The binder covered a mostly helical face of the toxin ParE1/3/4, where a hydrophobic patch bordered by a strand lay among charged side chains. All structures and binding effects described here were predicted by a model, and none was measured experimentally.

Target sequence: MTRLTVSAEAQVDLDGIAEYIARDNLAAAEQFVDKLAGMFDRLCEGPGIGSPRDDLMPGLRGRAFGSYIIYYLARHEVLEIVRVIHGARDQAKIFGALPNPSD

Starting binder sequence: SAILKEVLRRALKAQVYEYMAELLGEPGGPIVDELKAIDDKEEFKAAAQRVLDAIDEDSLSPRKRKIVAEIRKTLAHFQ

Here is the predicted structure of the unmutated complex.
Amino acid sequence: MTRLTVSAEAQVDLDGIAEYIARDNLAAAEQFVDKLAGMFDRLCEGPGIGSPRDDLMPGLRGRAFGSYIIYYLARHEVLEIVRVIHGARDQAKIFGALPNPSD
Amino acid sequence: SAILKEVLRRALKAQVYEYMAELLGEPGGPIVDELKAIDDKEEFKAAAQRVLDAIDEDSLSPRKRKIVAEIRKTLAHFQ
């Protein structure tokens, strides 16, 4: 059984998203969290439903979820949620604290 | 999952104490600080309700009455 973990950075991401939605619509925040839990379960069952994003980090995968992208690593029996980021943000800059010298 | 239920709970708690800060202003700072420190869900709800019960809603502006209504609504979603 695949174990789900959430990185410290992803927890901050999720808290901020949930707070943002709740200020606008409490029911929407509840639905977002419920739907996201379902998506995390799907990722644990089949990590291949996302797209490879080795350009951002070795082994990284990304899956669109509404306006957000769920970034995760699939390891033996562990699925780690690395970040949950709005798709309009500069993904390379957010991950680019890790330099990529092979331009 | 438990992780995402906790995310929602933290978001709802933050909304409650942010609205309380707006409602009570500077004199309410110690009350807001006490609310922030309460980790237990039921204890938090009870403490927030006691603050609301102490407010004379008839003396509030329409804007502040709306804030009270938002706090009550948020507490009702608190599972």
């Amino acid at each position: 059984m695949t174990r789900l973990t959430v990185s410290a950075e992803a927890q901050v991401d999720l808290d901020g998203i949930a707070e943002y939605i709740a200020r606008d619509n409490l029911a929407a925040a509840e639905q977002f969290v419920d739907k996201l839990a379902g998506m995390f379960d799907r990722l644990c069952e089949g990590p291949g439903i996302g797209s490879p994003r080795d350009d951002l980090m070795p082994g990284l995968r990304g899956r669109a979820f509404g306006s957000y992208i769920i970034y995760y690593l699939a390891r033996h029996e562990v699925l780690e949620i690395v970040r949950v980021i709005h798709g309009a943000r500069d993904q390379a800059k957010i991950f680019g604290a890790l330099p990529n010298p092979s331009d | 999952s438990a992780i995402l239920k906790e995310v929602l709970r933290r978001a709802l708690k933050a909304q409650v104490y942010e609205y309380m800060a707006e409602l009570l202003g500077e004199p309410g700072g110690p009350i807001v600080d006490e609310l922030k420190a309460i980790d237990d869900k039921e204890e938090f709800k009870a403490a927030a309700q006691r603050v609301l019960d102490a407010i004379d809603e008839d003396s509030l502006s329409p804007r502040k009455r709306k804030i009270v209504a938002e706090i009550r609504k948020t507490l009702a979603h608190f599972q």

The 79-residue minibinder laid its first helix along this face, from the target's Val6 and Phe40 to its Arg23, while its fourth helix covered the target's Leu26. Each trial mutated the best design so far, termed the working design.

Versus the starting design, Ser1 to Val, Leu4 to Phe, Leu8 to Ile and His77 to Arg were predicted to bind far worse. No reliable complex emerged, leaving the cause unresolved. Previously, the binder's Leu4 had rested on the target's Leu36, Ala37 and Phe40, and its Leu8 on Ala29, Glu30 and Val33.

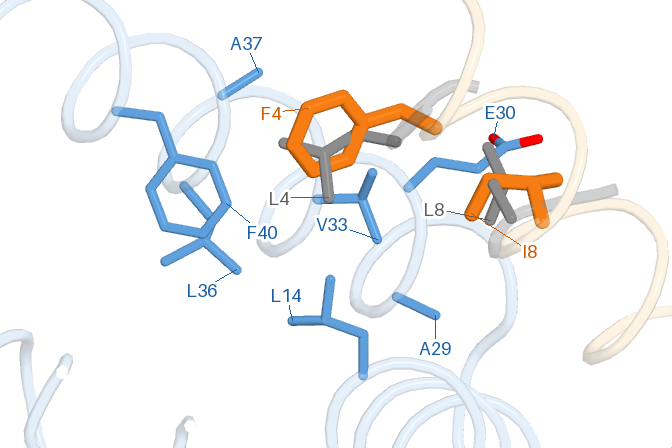
Leu4 to Phe and Leu8 to Ile near the target's Val33 and Phe40, with old side chains gray, new ones orange and target residues blue. Dashes in these pictures mark polar contacts in a single prediction; the description keeps to bonds found in a majority of the models.

Our model estimated that Leu8 to Phe with Gln15 to Leu boosted binding. Phe8 kept the same target partners, perhaps covering them more fully. Leu15 exchanged a hydrogen bond to the backbone of the target's Arg23 for packing against Ala22 and Arg23, and the binder's Leu4 gained contact with Val33. Both mutations entered the working design.

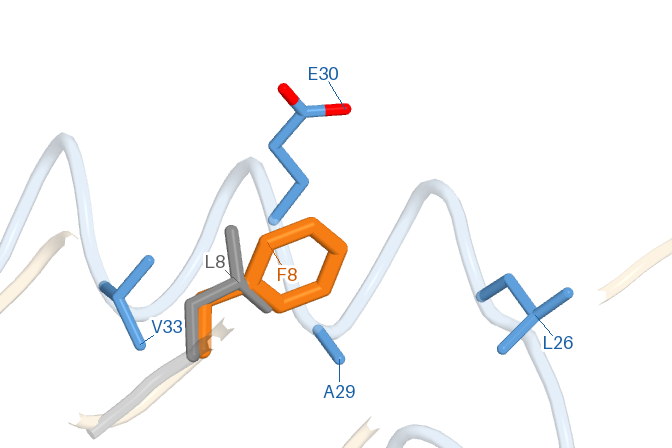
Leu8 to Phe beside the target's Ala29, Glu30 and Val33.

Against the target, Arg10 to His with Leu15 to Ile made for a worse predicted binder. His10 hydrogen-bonded to the target's Glu19 but lacked arginine's salt bridge to Asp15. Ile15 retained leucine's partners, although its β-branched shape may have suited the helix less well.

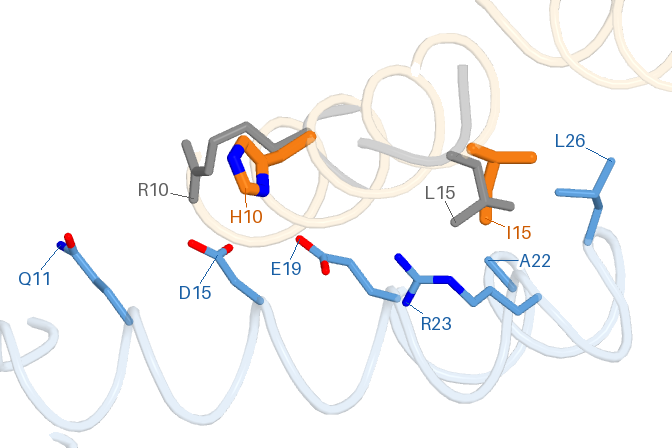
Leu15 to Ile and Arg10 to His near the target's Asp15, Glu19 and Arg23.

Versus the working design, Ile3 to Lys, Leu4 to Phe and Glu18 to Asn were predicted to bind worse. Lys3 left the target's Val6, Phe4 lost Val33 and Leu36, and Asn18 traded a salt bridge with Arg23 for a hydrogen bond to Glu19. A new bridge from the binder's Glu22 to Arg23 apparently did not compensate.

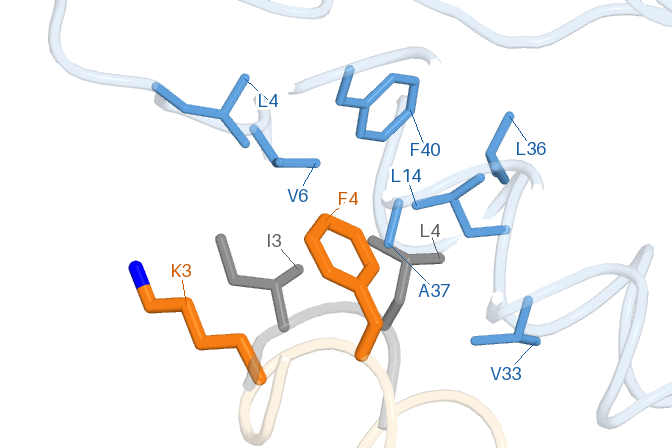
Leu4 to Phe and Ile3 to Lys near the target's Val6, Leu36 and Phe40.

Our model estimated that Leu4 to Lys with Arg10 to Asn diminished binding. Lys4 paired with the target's Asp34, abandoning Leu36, Ala37 and Phe40, while Asn10 offered Asp15 a hydrogen bond in place of a salt bridge. An exposed ion pair was probably poor compensation for lost hydrophobic packing.

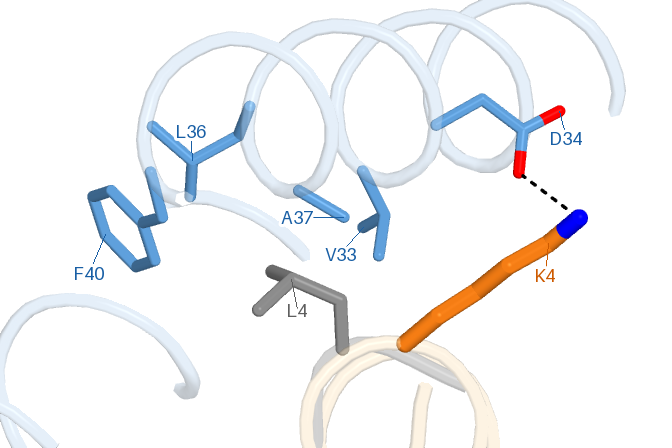
Leu4 to Lys beside the target's Asp34 and Phe40.

Against the target, Phe8 to Gln, Arg10 to Ala and Thr74 to Phe made for a far worse predicted binder. Gln8 only grazed the surface the ring had covered, and Ala10 could not form a salt bridge with the target's Asp15. These losses seemingly outweighed Phe74's closer packing on the target's Leu26.

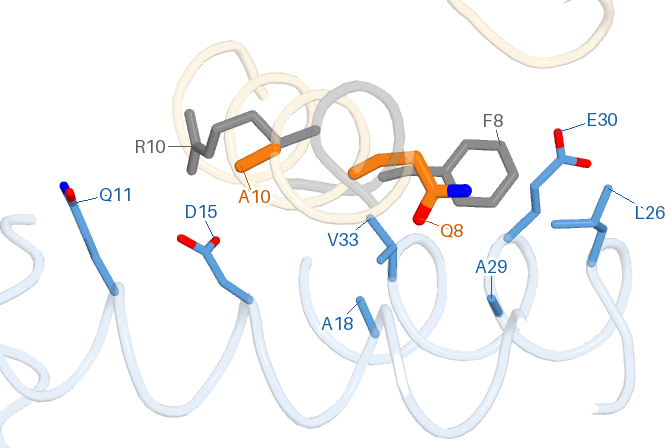
Phe8 to Gln and Arg10 to Ala near the target's Asp15 and Val33.

Compared with the working design, Leu4 to Trp with Val7 to Phe was predicted to bind far worse. Trp4 reached the target's Leu4 but lost Leu36, Phe7 added Gln11 to its contact with Leu14, and the binder's Ile3 came away from Val6. The bulky rings may have kept the helix from seating properly.

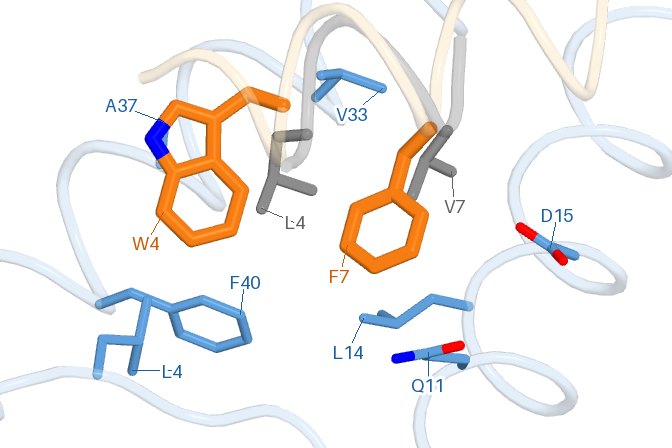
Leu4 to Trp and Val7 to Phe near the target's Leu4, Gln11 and Leu14.

Our model estimated that Leu4 to Phe, Phe8 to Leu and Lys73 to Ser weakened binding. Phe4 retained all of leucine's partners this time, but Leu8 lacked the ring's contact with the target's Val33, and Ser73 scarcely reached Leu26. The shorter side chains plausibly buried less surface.

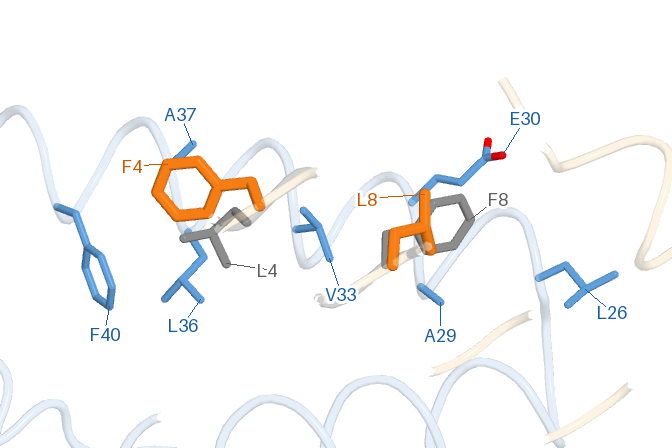
Leu4 to Phe and Phe8 to Leu around the target's Val33.

Against the target, Ile3 to Leu, Phe8 to Glu, Arg10 to Asn and Ala14 to Lys gave a poorer predicted binder. Leu3 stayed on the target's Val6, and Lys14 gained a salt bridge to Glu19. However, Glu8 placed a probably repulsive charge beside the target's Glu30, and Asn10 gave up the bridge to Asp15.

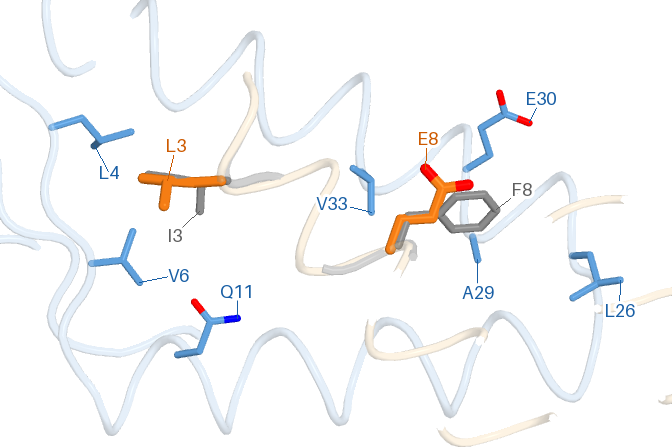
Phe8 to Glu and Ile3 to Leu near the target's Glu30 and Val6.

Versus the working design, Leu4 to Gln, Val7 to Ala, Arg10 to Gly and His77 to Val were expected to bind far worse. The model could not place this binder with confidence. Side chains that had met the target's Phe40, Leu14, Asp15 and Leu26 all became polar or smaller, and glycine may also have loosened the helix.

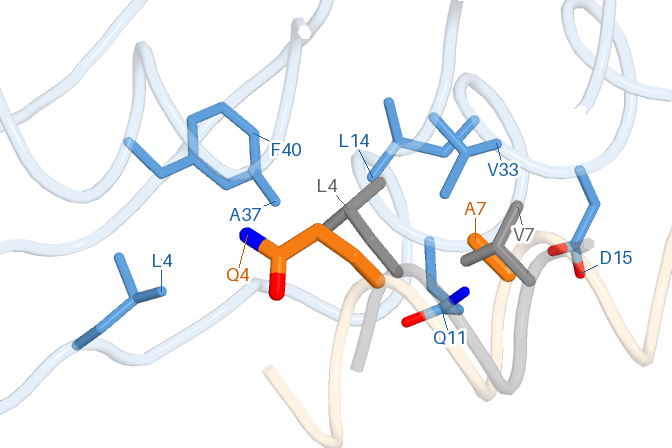
Leu4 to Gln and Val7 to Ala near the target's Leu14 and Phe40.

Our model estimated that Leu4 to Met, Lys5 to Arg, Ala14 to Val and His77 to Tyr improved binding. Flexible Met4 kept leucine's partners and also reached the target's Leu14. Tyr77 extended from Leu26 onto Ala27 and Glu30, hydrogen-bonding to the Ala27 backbone. Val14 remained on Glu19, and Arg5, like lysine, made no lasting contact. Broader packing probably helped, and all four were carried forward.

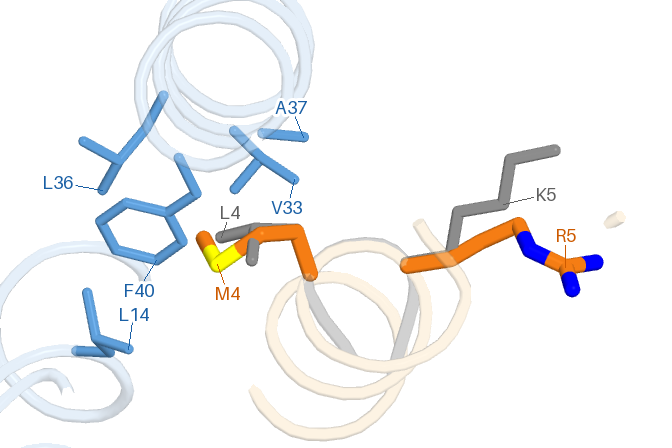
Leu4 to Met and Lys5 to Arg near the target's Leu14, Val33 and Phe40.

Against the target, Asp39 to Ser, Lys73 to Glu and Gln79 to Arg made for a better predicted binder, and all were retained. The mutated positions did not explain why: Glu73 lay on the target's Leu26 as lysine had, and the others made no steady contact. Elsewhere, the binder's Tyr77 lost its hydrogen bond, while its Arg5 formed possibly helpful salt bridges with the target's Glu30 and Asp34.

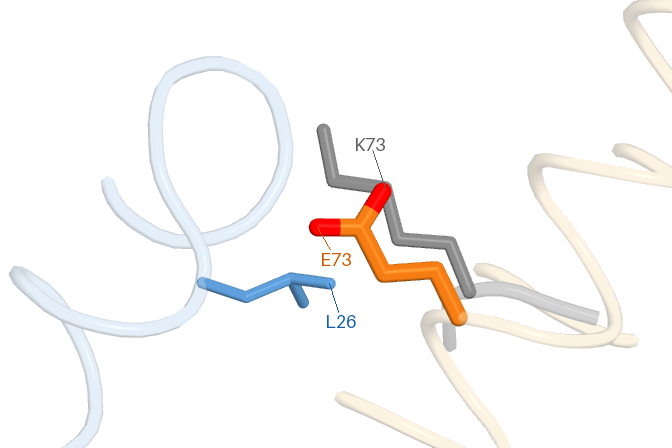
Lys73 to Glu beside the target's Leu26.

Versus the working design, Glu26 to Ser, Gly29 to Asp and Asp33 to Leu were predicted to bind about equally well. All lay in the binder's second helix and had no steady target contact before or after, which probably explained the indifference. They were not adopted.

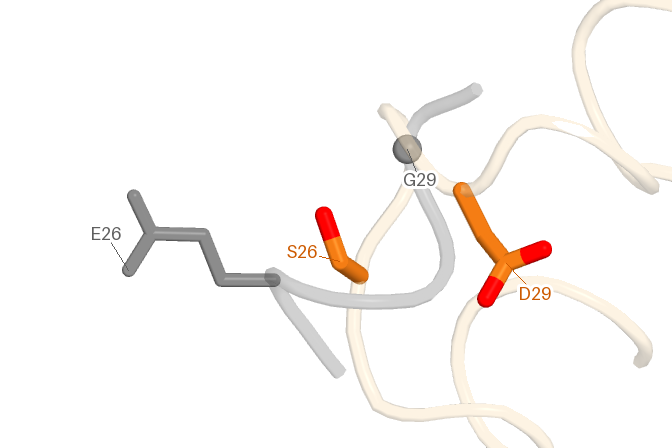
Glu26 to Ser and Gly29 to Asp, with no target residue close enough to draw.

Our model estimated that Met4 to Gly, Arg5 to Ala, Ala11 to Ile and Leu15 to Val greatly diminished binding. It found no dependable arrangement of the complex. The mutations removed the side chains serving the target's Phe40 patch and its Glu30 and Asp34, and Ile11 might have crowded Ala18 and Glu19, where alanine had fitted.

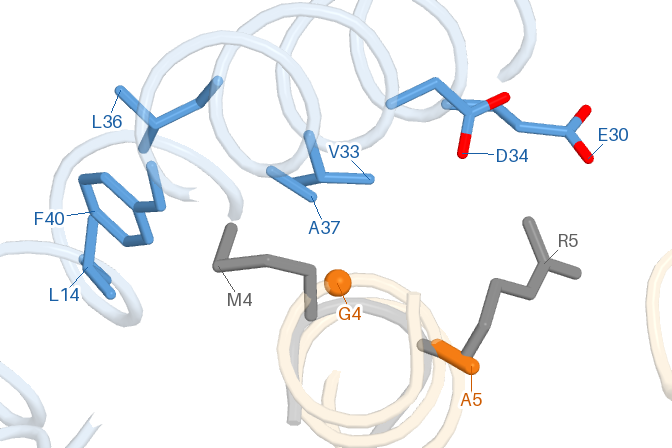
Met4 to Gly and Arg5 to Ala near the target's Glu30, Asp34 and Phe40.

Against the target, Ile3 to Leu, Met4 to Gln and Glu73 to Gln made for a worse predicted binder. Gln4 hydrogen-bonded to the target's Asp34 and lost Leu14, Leu36 and Phe40, while the binder's Arg5 lost its salt bridges. Leu3 reached Phe40 and Gln73 stayed on Leu26, so suspicion fell mainly on the polar residue at position 4.

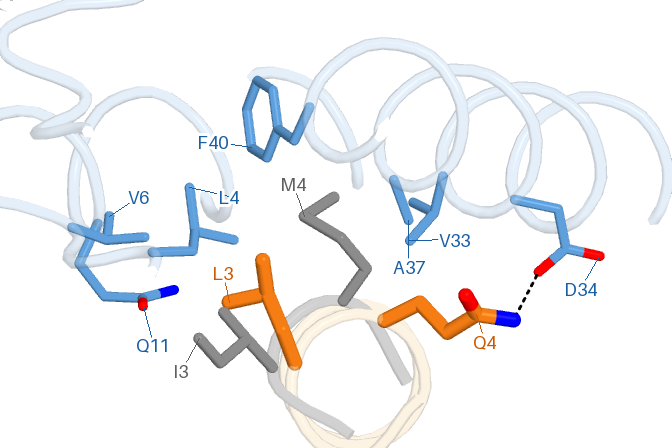
Met4 to Gln and Ile3 to Leu near the target's Val6, Asp34 and Phe40.

Relative to the working design, Arg5 to Leu, Phe8 to Ile and Glu18 to Trp were predicted to bind far worse. Leu5 forfeited the bridges to the target's Glu30 and Asp34, Ile8 lost Val33, and Trp18 merely leaned against Arg23. Hydrophobic side chains seemed poor substitutes for the charge pairs.

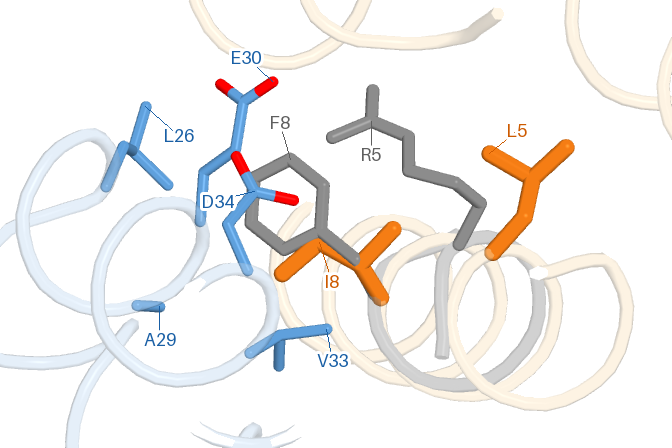
Phe8 to Ile and Arg5 to Leu near the target's Glu30, Val33 and Asp34.

Our model estimated that Arg5 to Lys, Leu15 to Arg, Glu73 to Lys and Tyr77 to His sharply reduced binding. Lys5 preserved the charge but not the salt bridges, and His77 kept only the target's Leu26, which Lys73 also touched. Arg15 hydrogen-bonded to the Ala22 backbone and met Leu26 but left Arg23, perhaps repelled by its like charge.

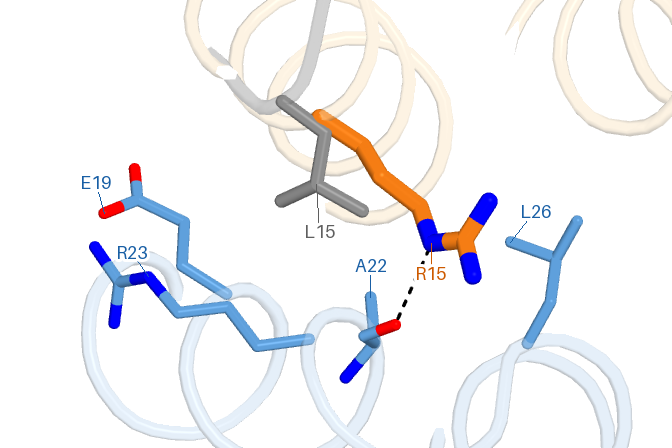
Leu15 to Arg beside the target's Ala22, Arg23 and Leu26.

Against the target, Arg10 to Ala with Glu18 to Trp made for a far worse predicted binder. The salt bridges to the target's Asp15 and Arg23 disappeared, Trp18 found no steady partner, and the binder's Arg5 lost Asp34. This suggested that the charge pairs jointly helped to position the helix.

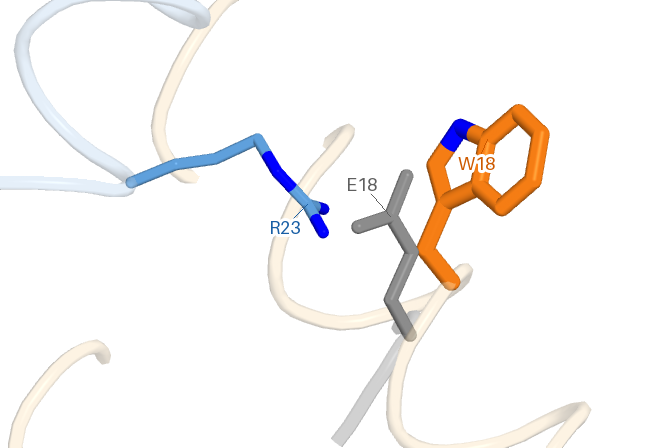
Glu18 to Trp beside the target's Arg23.

The best design overall was the one that acquired Ser39, Glu73 and Arg79, on top of Met4, Arg5, Phe8, Val14, Leu15 and Tyr77. It was predicted to bind far better than the starting design, with a confidently modelled interface.

Final binder sequence: SAIMREVFRRALKVLVYEYMAELLGEPGGPIVDELKAISDKEEFKAAAQRVLDAIDEDSLSPRKRKIVAEIRETLAYFR

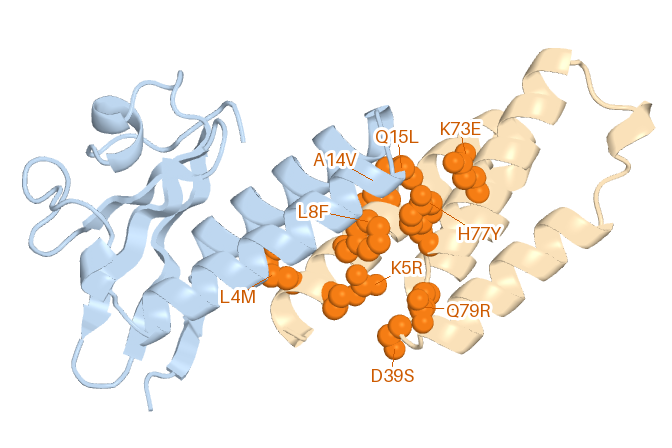
The final complex, with the target pale blue, the binder pale orange and side chains that differ from the start as orange spheres.

Because mutations always came in groups, preferences at individual positions remained inferences. The predictions favored a hydrophobic face on the binder's first helix: flexible methionine at position 4 for the target's Leu14, Val33, Leu36, Ala37 and Phe40, phenylalanine at 8 over Ala29, Glu30 and Val33, and leucine at 15 against Ala22 and Arg23. The binder's Ile3, Val7 and Ala11 completed this face, while its Tyr77 covered the target's Leu26, Ala27 and Glu30.

Around that core, the predictions favored complementary charges: arginine at 5 for the target's Glu30 and Asp34, arginine at 10 for Asp15, and glutamate at 18 for Arg23. They disfavored designs with polar residues at 4 or 8, large rings at 4 or 7, β-branched residues at 8 or 15, or substitutions that broke the flanking salt bridges.